# Editing a nanobody against a Roseibium STAS domain

The target is a STAS domain-containing protein from Roseibium, possibly one domain of it: MNTDNIADEGSVFSLPEQCDLAAAALVHSTLVELLSGPVLEIDAGRVERCSTSVAQILLAASKEVDDQGGKMNVRNMTPAFLKCFEDLGLAQNVKIWE

The starting binder is this nanobody: QVQLQESGGGLVQAGGSLRLSCTVSGRILSYHALGWFRQAAGKGREFVAAMRLINGNTYHTDSVKGRFTISKDSAKNTMYLQMNSLKPEDTAVYYCAHAEYWDPSTFEGLEINWGQGTQVTVSS

The site spans the target's N-terminal loop region (T3 to P16), a helical stretch (A23 to L34) and the loop residue R46. Numbering runs sequentially along each chain and follows no antibody scheme. Every structure and binding verdict here comes from computation, not experiment. Each mutant is made from, and compared with, the best design so far, called the incumbent.

## Contacts across the CDR loops

Problem: Would you expect L29R, in CDR1, to destabilise the binder–target complex?

Solution: No, predicted stability stays about the same, and the incumbent stands. Binder L29 only grazes target V12, whereas arginine forms a salt bridge with target E9, and binder Y101 gains packing against target L26. Exposed charges are already well solvated, which may be why pairing them brings no clear benefit.

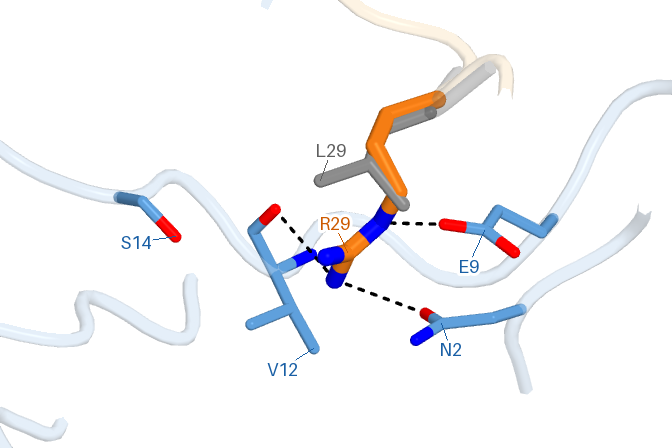
L29R beside target E9, V12 and S14, with the old side chain gray, the new one orange and target residues blue. These views use one predicted model apiece and draw its polar contacts as dashes; the description keeps to bonds found in a majority of the models.

Problem: If we swap in D103N, in CDR3, does the binder hold onto the target any differently?

Solution: Not really; the modelled hold is much as before, and the edit is set aside. Aspartate rests against target S29 and hydrogen-bonds to it, while asparagine only brushes target A25, L26 and S29. Binder Y101 again gains contact with target L26. Either the lost bond is worth little or that gain offsets it.

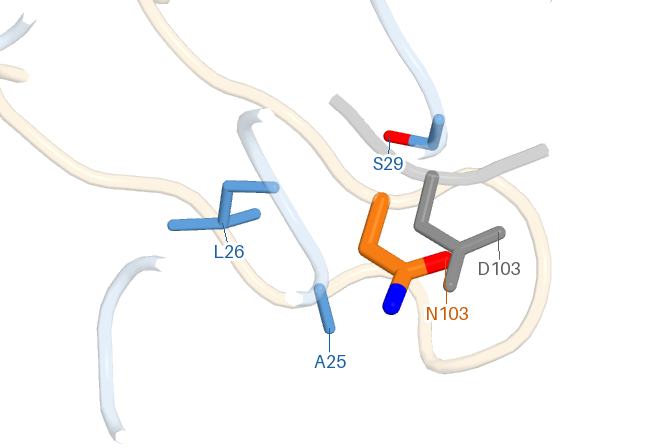
D103N with target A25, L26 and S29.

Problem: What would you expect R52Y, in CDR2, to do to the strength of binding, if anything?

Solution: It is predicted to weaken it, so R52 stays. The arginine lies against target E33 and forms a salt bridge with it, while the tyrosine mutant cannot be placed reliably. A neutral ring is probably a poor substitute for a positive charge at this acidic spot on the helix.

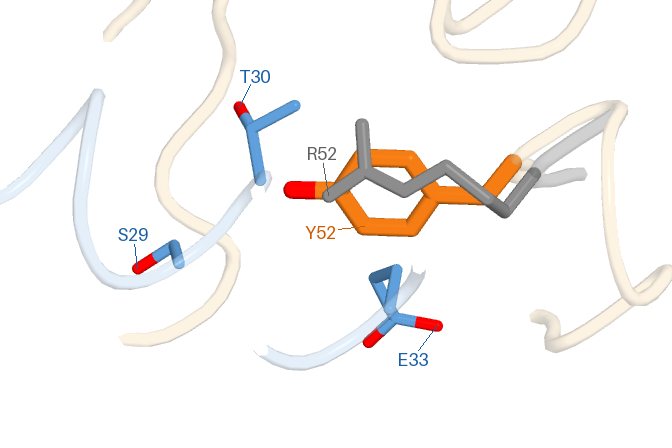
R52Y with target S29, T30 and E33.

Problem: Would you expect E100S, in CDR3, to destabilise the complex?

Solution: No, the complex is predicted to be stabilised, and this mutant becomes the incumbent. Glutamate forms a salt bridge with target R46, whereas serine merely skims target T30, so the contacts do not explain the gain. Perhaps accommodating the larger, charged side chain costs more than its bridge repays.

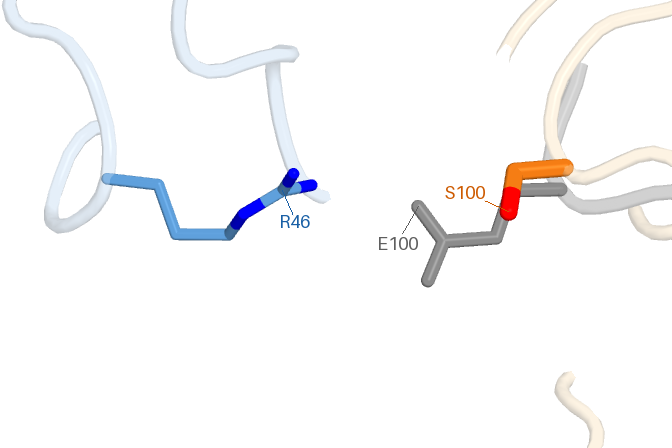
E100S with target R46.

Problem: With L110V in CDR3, does the binder hold on any differently?

Solution: Yes, its predicted hold is far weaker, and L110 is retained. In the incumbent, this leucine sits against target P16; with valine, no dependable binding arrangement emerges. Valine is shorter and branches closer to the backbone, so it may fail to reach the proline ring or may reshape CDR3.

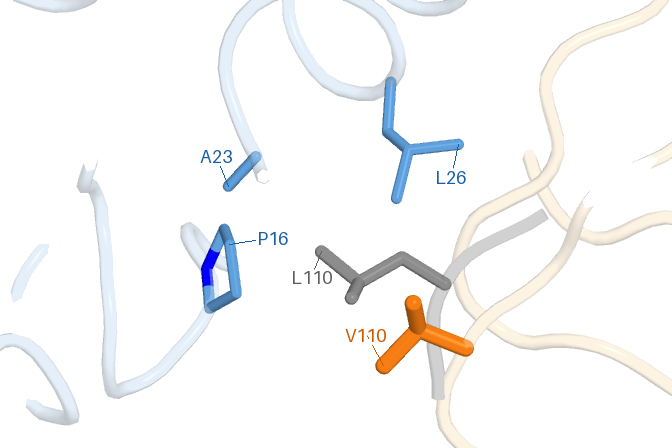
L110V with target P16, A23 and L26.

Problem: What, if anything, should S30Q in CDR1 do to binding strength?

Solution: Next to nothing, by the prediction, so the incumbent keeps its serine. That serine hydrogen-bonds to target S11, and the longer glutamine bonds to the backbone of target G10 instead. This looks like an even trade of polar contacts along one loop.

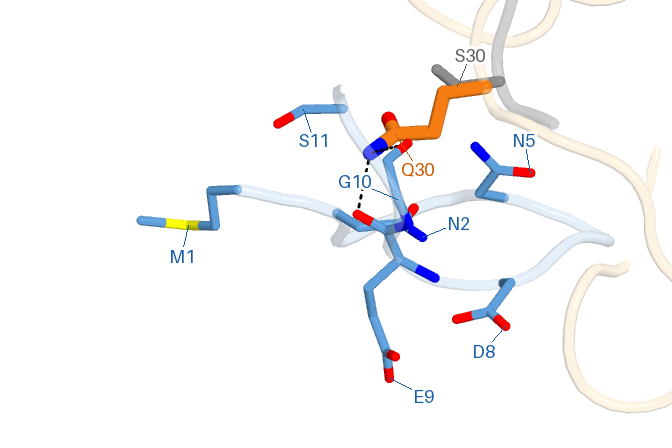
S30Q with target residues including D8, E9, G10 and S11.

## The CDR3 aromatics and CDR2

Problem: Would you expect W102F, in CDR3, to destabilise the complex?

Solution: No, the modelled complex is more stable, and W102F joins E100S in the incumbent. With tryptophan, the binder backbone here hydrogen-bonds to target T30; with phenylalanine, it bonds to target S29 as well. Since these bonds come from the main chain, the smaller ring may help indirectly, by letting CDR3 settle against the helix.

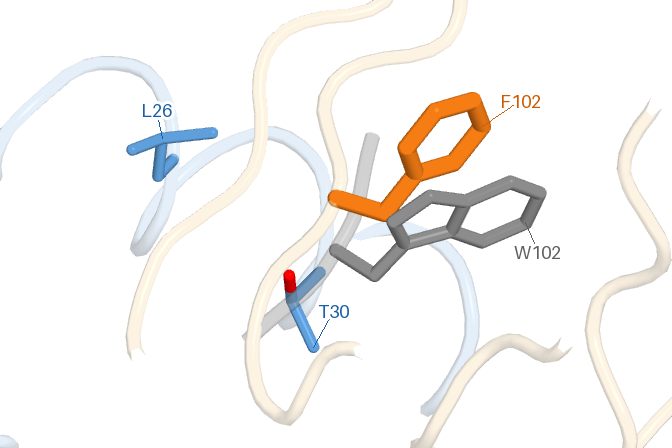
W102F with target L26 and T30.

Problem: If we swap in Y101E next door, does the binder's hold change?

Solution: Yes, it is predicted to lose much of its hold, and the edit is dropped. Binder Y101 nestles against target F13, P16, L26 and T30, and hydrogen-bonds to target R46 and the backbone of target S14. The glutamate mutant has no trustworthy placement. Although glutamate could in principle pair with arginine, its charge probably suits this largely nonpolar patch poorly, and it has no ring to cover it.

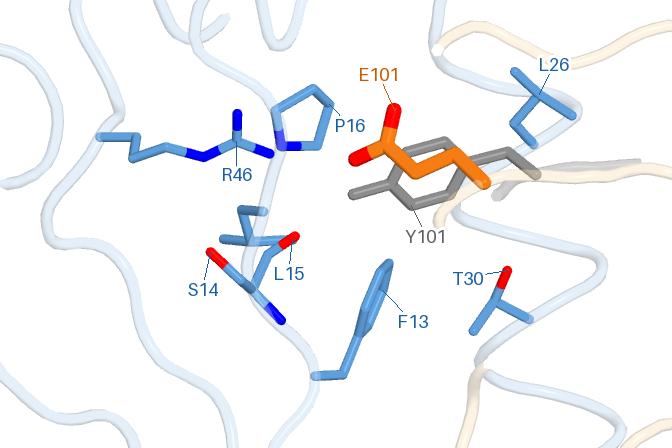
Y101E with target residues including F13, S14, P16, L26, T30 and R46.

Problem: What would you expect L53P, in CDR2, to do to binding strength?

Solution: Computed binding hardly changes, and the incumbent remains. The leucine has no lasting contact with the target, while proline meets target I6. Target N5 also gains a hydrogen bond from the backbone of binder V24 and packing from binder N77. The contacts alone do not explain why these additions bring no clear gain.

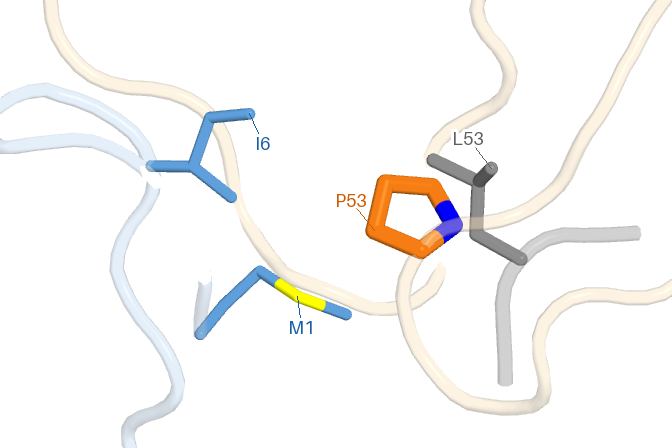
L53P with target M1 and I6.

Problem: Would you expect Y101R, back in CDR3, to destabilise the complex?

Solution: Yes, severe destabilisation is predicted, so tyrosine stays. Its ring links target F13 and P16 in the loop to L26 and T30 in the helix, whereas the arginine mutant cannot be positioned with any certainty. Arginine offers length and hydrogen bonds, but probably cannot reproduce that aromatic packing. It would also bring a positive charge near target R46.

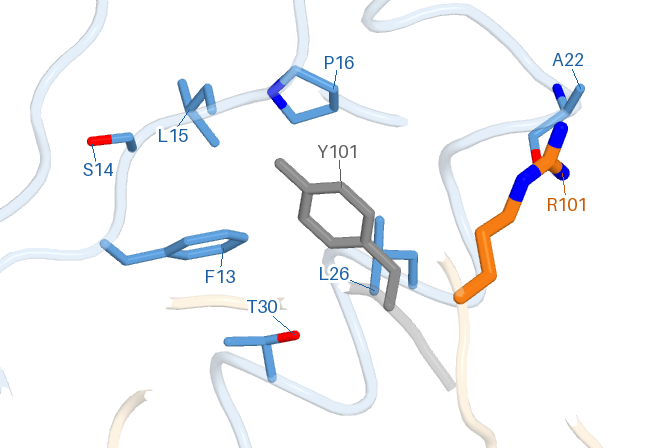
Y101R with target residues including F13, P16, L26 and T30.

Problem: If we try Y101I instead, does the binder hold on any differently?

Solution: Yes, the expected hold is much weaker, and the incumbent is unchanged. No reliable bound arrangement appears here either. Isoleucine is nonpolar, but it lacks tyrosine's flat ring and cannot offer side-chain hydrogen bonds to target S14 or R46. Together with the charged replacements, it suggests that the site needs tyrosine's combination of shape, reach and polarity.

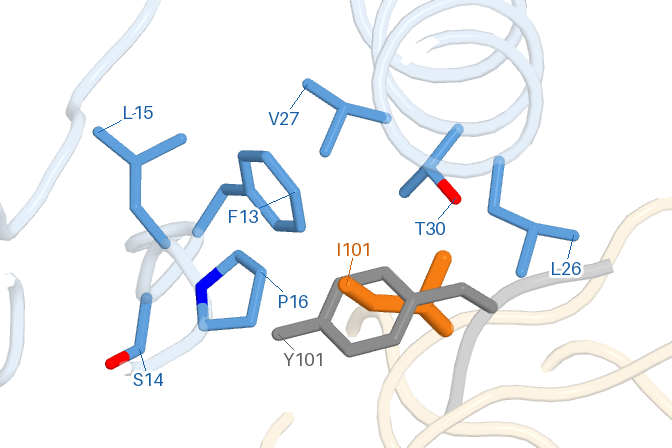
Y101I with target residues including F13, S14, P16, L26 and T30.

## CDR1 and the surrounding interface

Problem: What would you expect Y31S, in CDR1, to do to the strength of binding?

Solution: The prediction is weaker binding, so Y31 is kept. This tyrosine leans on target F13, T30 and L34 and hydrogen-bonds to the backbone of target S14. Serine retains only the L34 contact.

Elsewhere, binder N55, Y101 and F102 lose hydrogen bonds to target E33, R46 and S29, respectively. Binder N77 gains one to the target's I6 backbone, binder D103 gains one to target S29, and binder Y101 now presses against target S14. These gains apparently cannot make up for the missing ring and lost bonds.

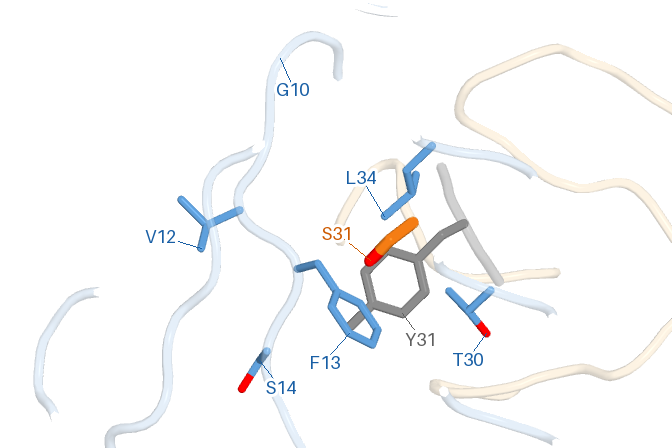
Y31S with target residues including F13, S14, T30 and L34.

Problem: Would you expect L29E, in CDR1, to destabilise the complex?

Solution: No, it is predicted to stabilise it, and L29E is carried forward. Leucine lightly touches target G10 and V12, glutamate lightly touches target T3, and binder framework residue K72 gains packing with target M1. These small changes do not clearly explain the result. Arginine here made no clear difference on the starting design, so simply removing leucine may not be enough.

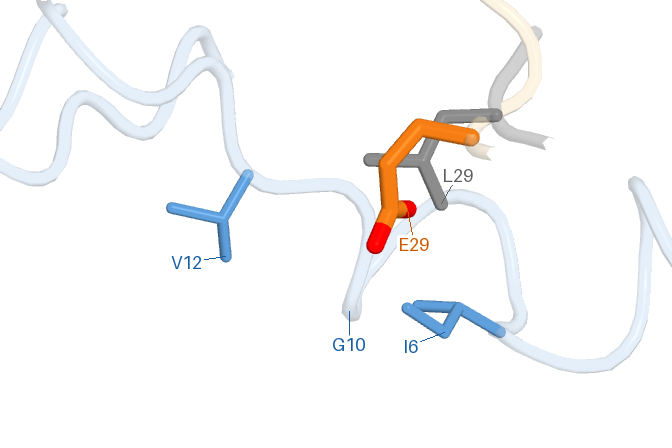
L29E with target I6, G10 and V12.

Problem: If we combine L53P and Y59L in CDR2 with F107Y in CDR3, does the binder hold on any differently?

Solution: Yes, it is predicted to hold on better, and all three edits enter the incumbent. Binder position 53 trades leucine's packing with target M1 and T3 for proline's with target I6. Y59L gives up a faint contact with target E33, and neither residue at binder position 107 touches the target consistently.

Binder I28 gains packing with target I6 and a backbone-to-backbone hydrogen bond with target A7, while the backbone of binder V24 bonds to target N5. Binder R52 loses its bond to the backbone of target S29, and binder K72 leaves target M1. The target's N-terminal loop may be better seated, but no single edit can take the credit: L53P alone was about neutral on an earlier incumbent, and the others are untested singly.

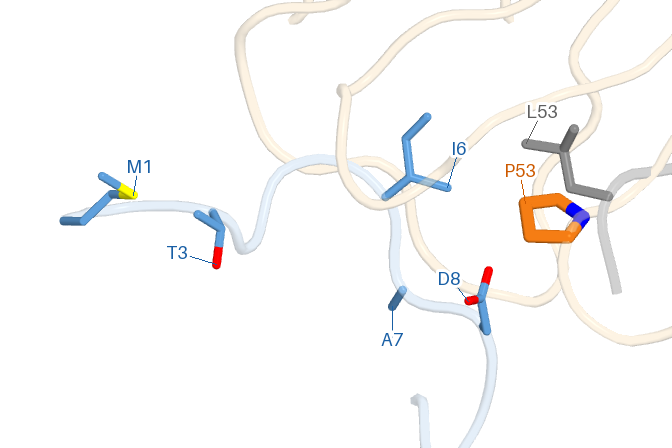
L53P with target M1, T3, I6, A7 and D8.

Problem: What would you expect S30P in CDR1, together with S100T and D103H in CDR3, to do to binding strength?

Solution: They are predicted to weaken it greatly, and none is kept. Binder S30 now lies along target A7, D8 and E9, pairs backbones with A7, and hydrogen-bonds to target S11 through both backbone and side chain. Proline touches all of these residues but loses the hydrogen bonds, consistent with its lack of a backbone NH and a hydroxyl.

S100T loses a glancing contact with target T30, and D103H shifts packing from target S29 to A25. Binder I28, E29 and I54 also lose packing with target I6, S11 and E33, respectively. Proline is a plausible cause, but the three edits cannot be separated.

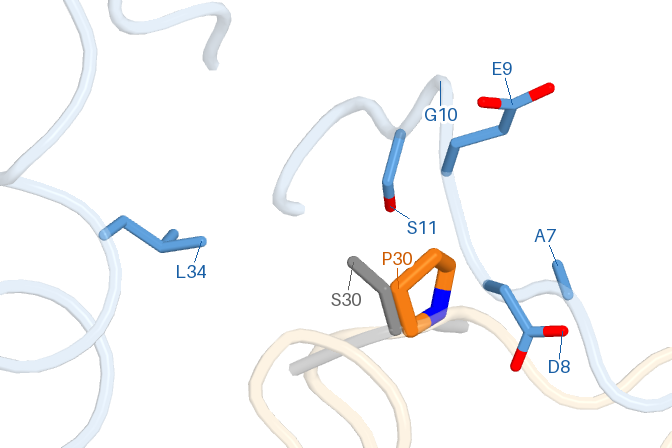
S30P with target residues including A7, D8, E9 and S11.

Problem: Would you expect Y31Q, in CDR1, to destabilise the complex?

Solution: Yes, the modelled complex is far less stable, and the incumbent stands. Tyrosine fits against target S11, F13, T30 and L34 and bonds to the target's S14 backbone. Glutamine hydrogen-bonds to target S11 and the V12 backbone, but keeps only the packing with L34. Binder I28 loses packing with target I6, and target S11 loses packing from binder E29 and a backbone bond from binder S30. As with serine, a polar side chain seems unable to replace a ring that spans loop and helix.

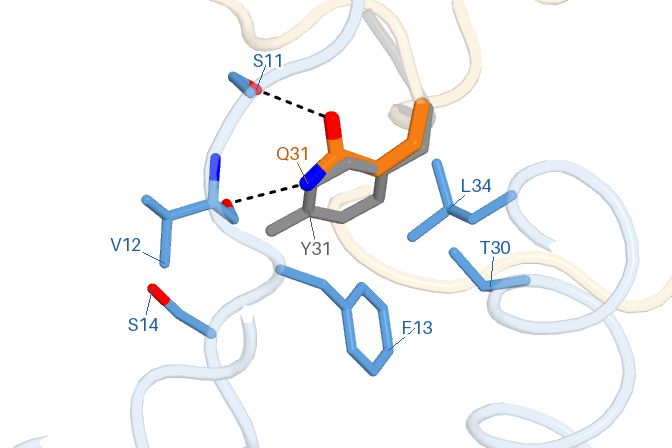
Y31Q with target S11, V12, F13, S14, T30 and L34.

## The whole interface

The best design carries L29E, L53P, Y59L, E100S, W102F and F107Y: QVQLQESGGGLVQAGGSLRLSCTVSGRIESYHALGWFRQAAGKGREFVAAMRPINGNTLHTDSVKGRFTISKDSAKNTMYLQMNSLKPEDTAVYYCAHASYFDPSTYEGLEINWGQGTQVTVSS

It is predicted to bind far better than the starting nanobody, and its interface is modelled with confidence.

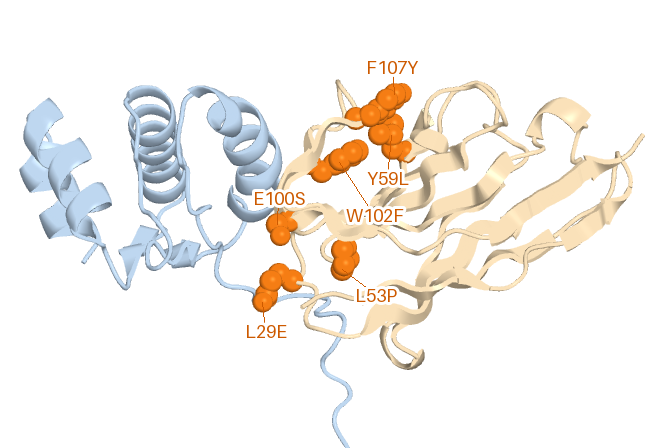
The final complex, with the target pale blue, the binder pale orange and side chains that differ from the start as orange spheres.

What does this target want from a binder? The predictions favor tyrosines at binder positions 31 and 101, each bridging target F13 and the helix while hydrogen-bonding to the target's S14 backbone. They also favor arginine at binder position 52, opposite target E33, and leucine at 110, against target P16.

In CDR1, the favored design pairs the backbones of I28 and S30 with the target's N-terminal loop and sets a glutamate at position 29 against target S11. In CDR3, small, neutral serine is preferred to glutamate at 100, and phenylalanine to tryptophan at 102. Target R46 still has a salt bridge in the final design, from binder E111. Binder P53, L59 and Y107 are supported only as a group.

The predictions argue against trading either key tyrosine for the nonaromatic side chains tried, shortening binder L110 to valine, replacing binder R52 with tyrosine, or combining S30P, S100T and D103H. They also caution against judging an edit by a salt bridge alone, since adding one can change little and losing one can accompany an improvement.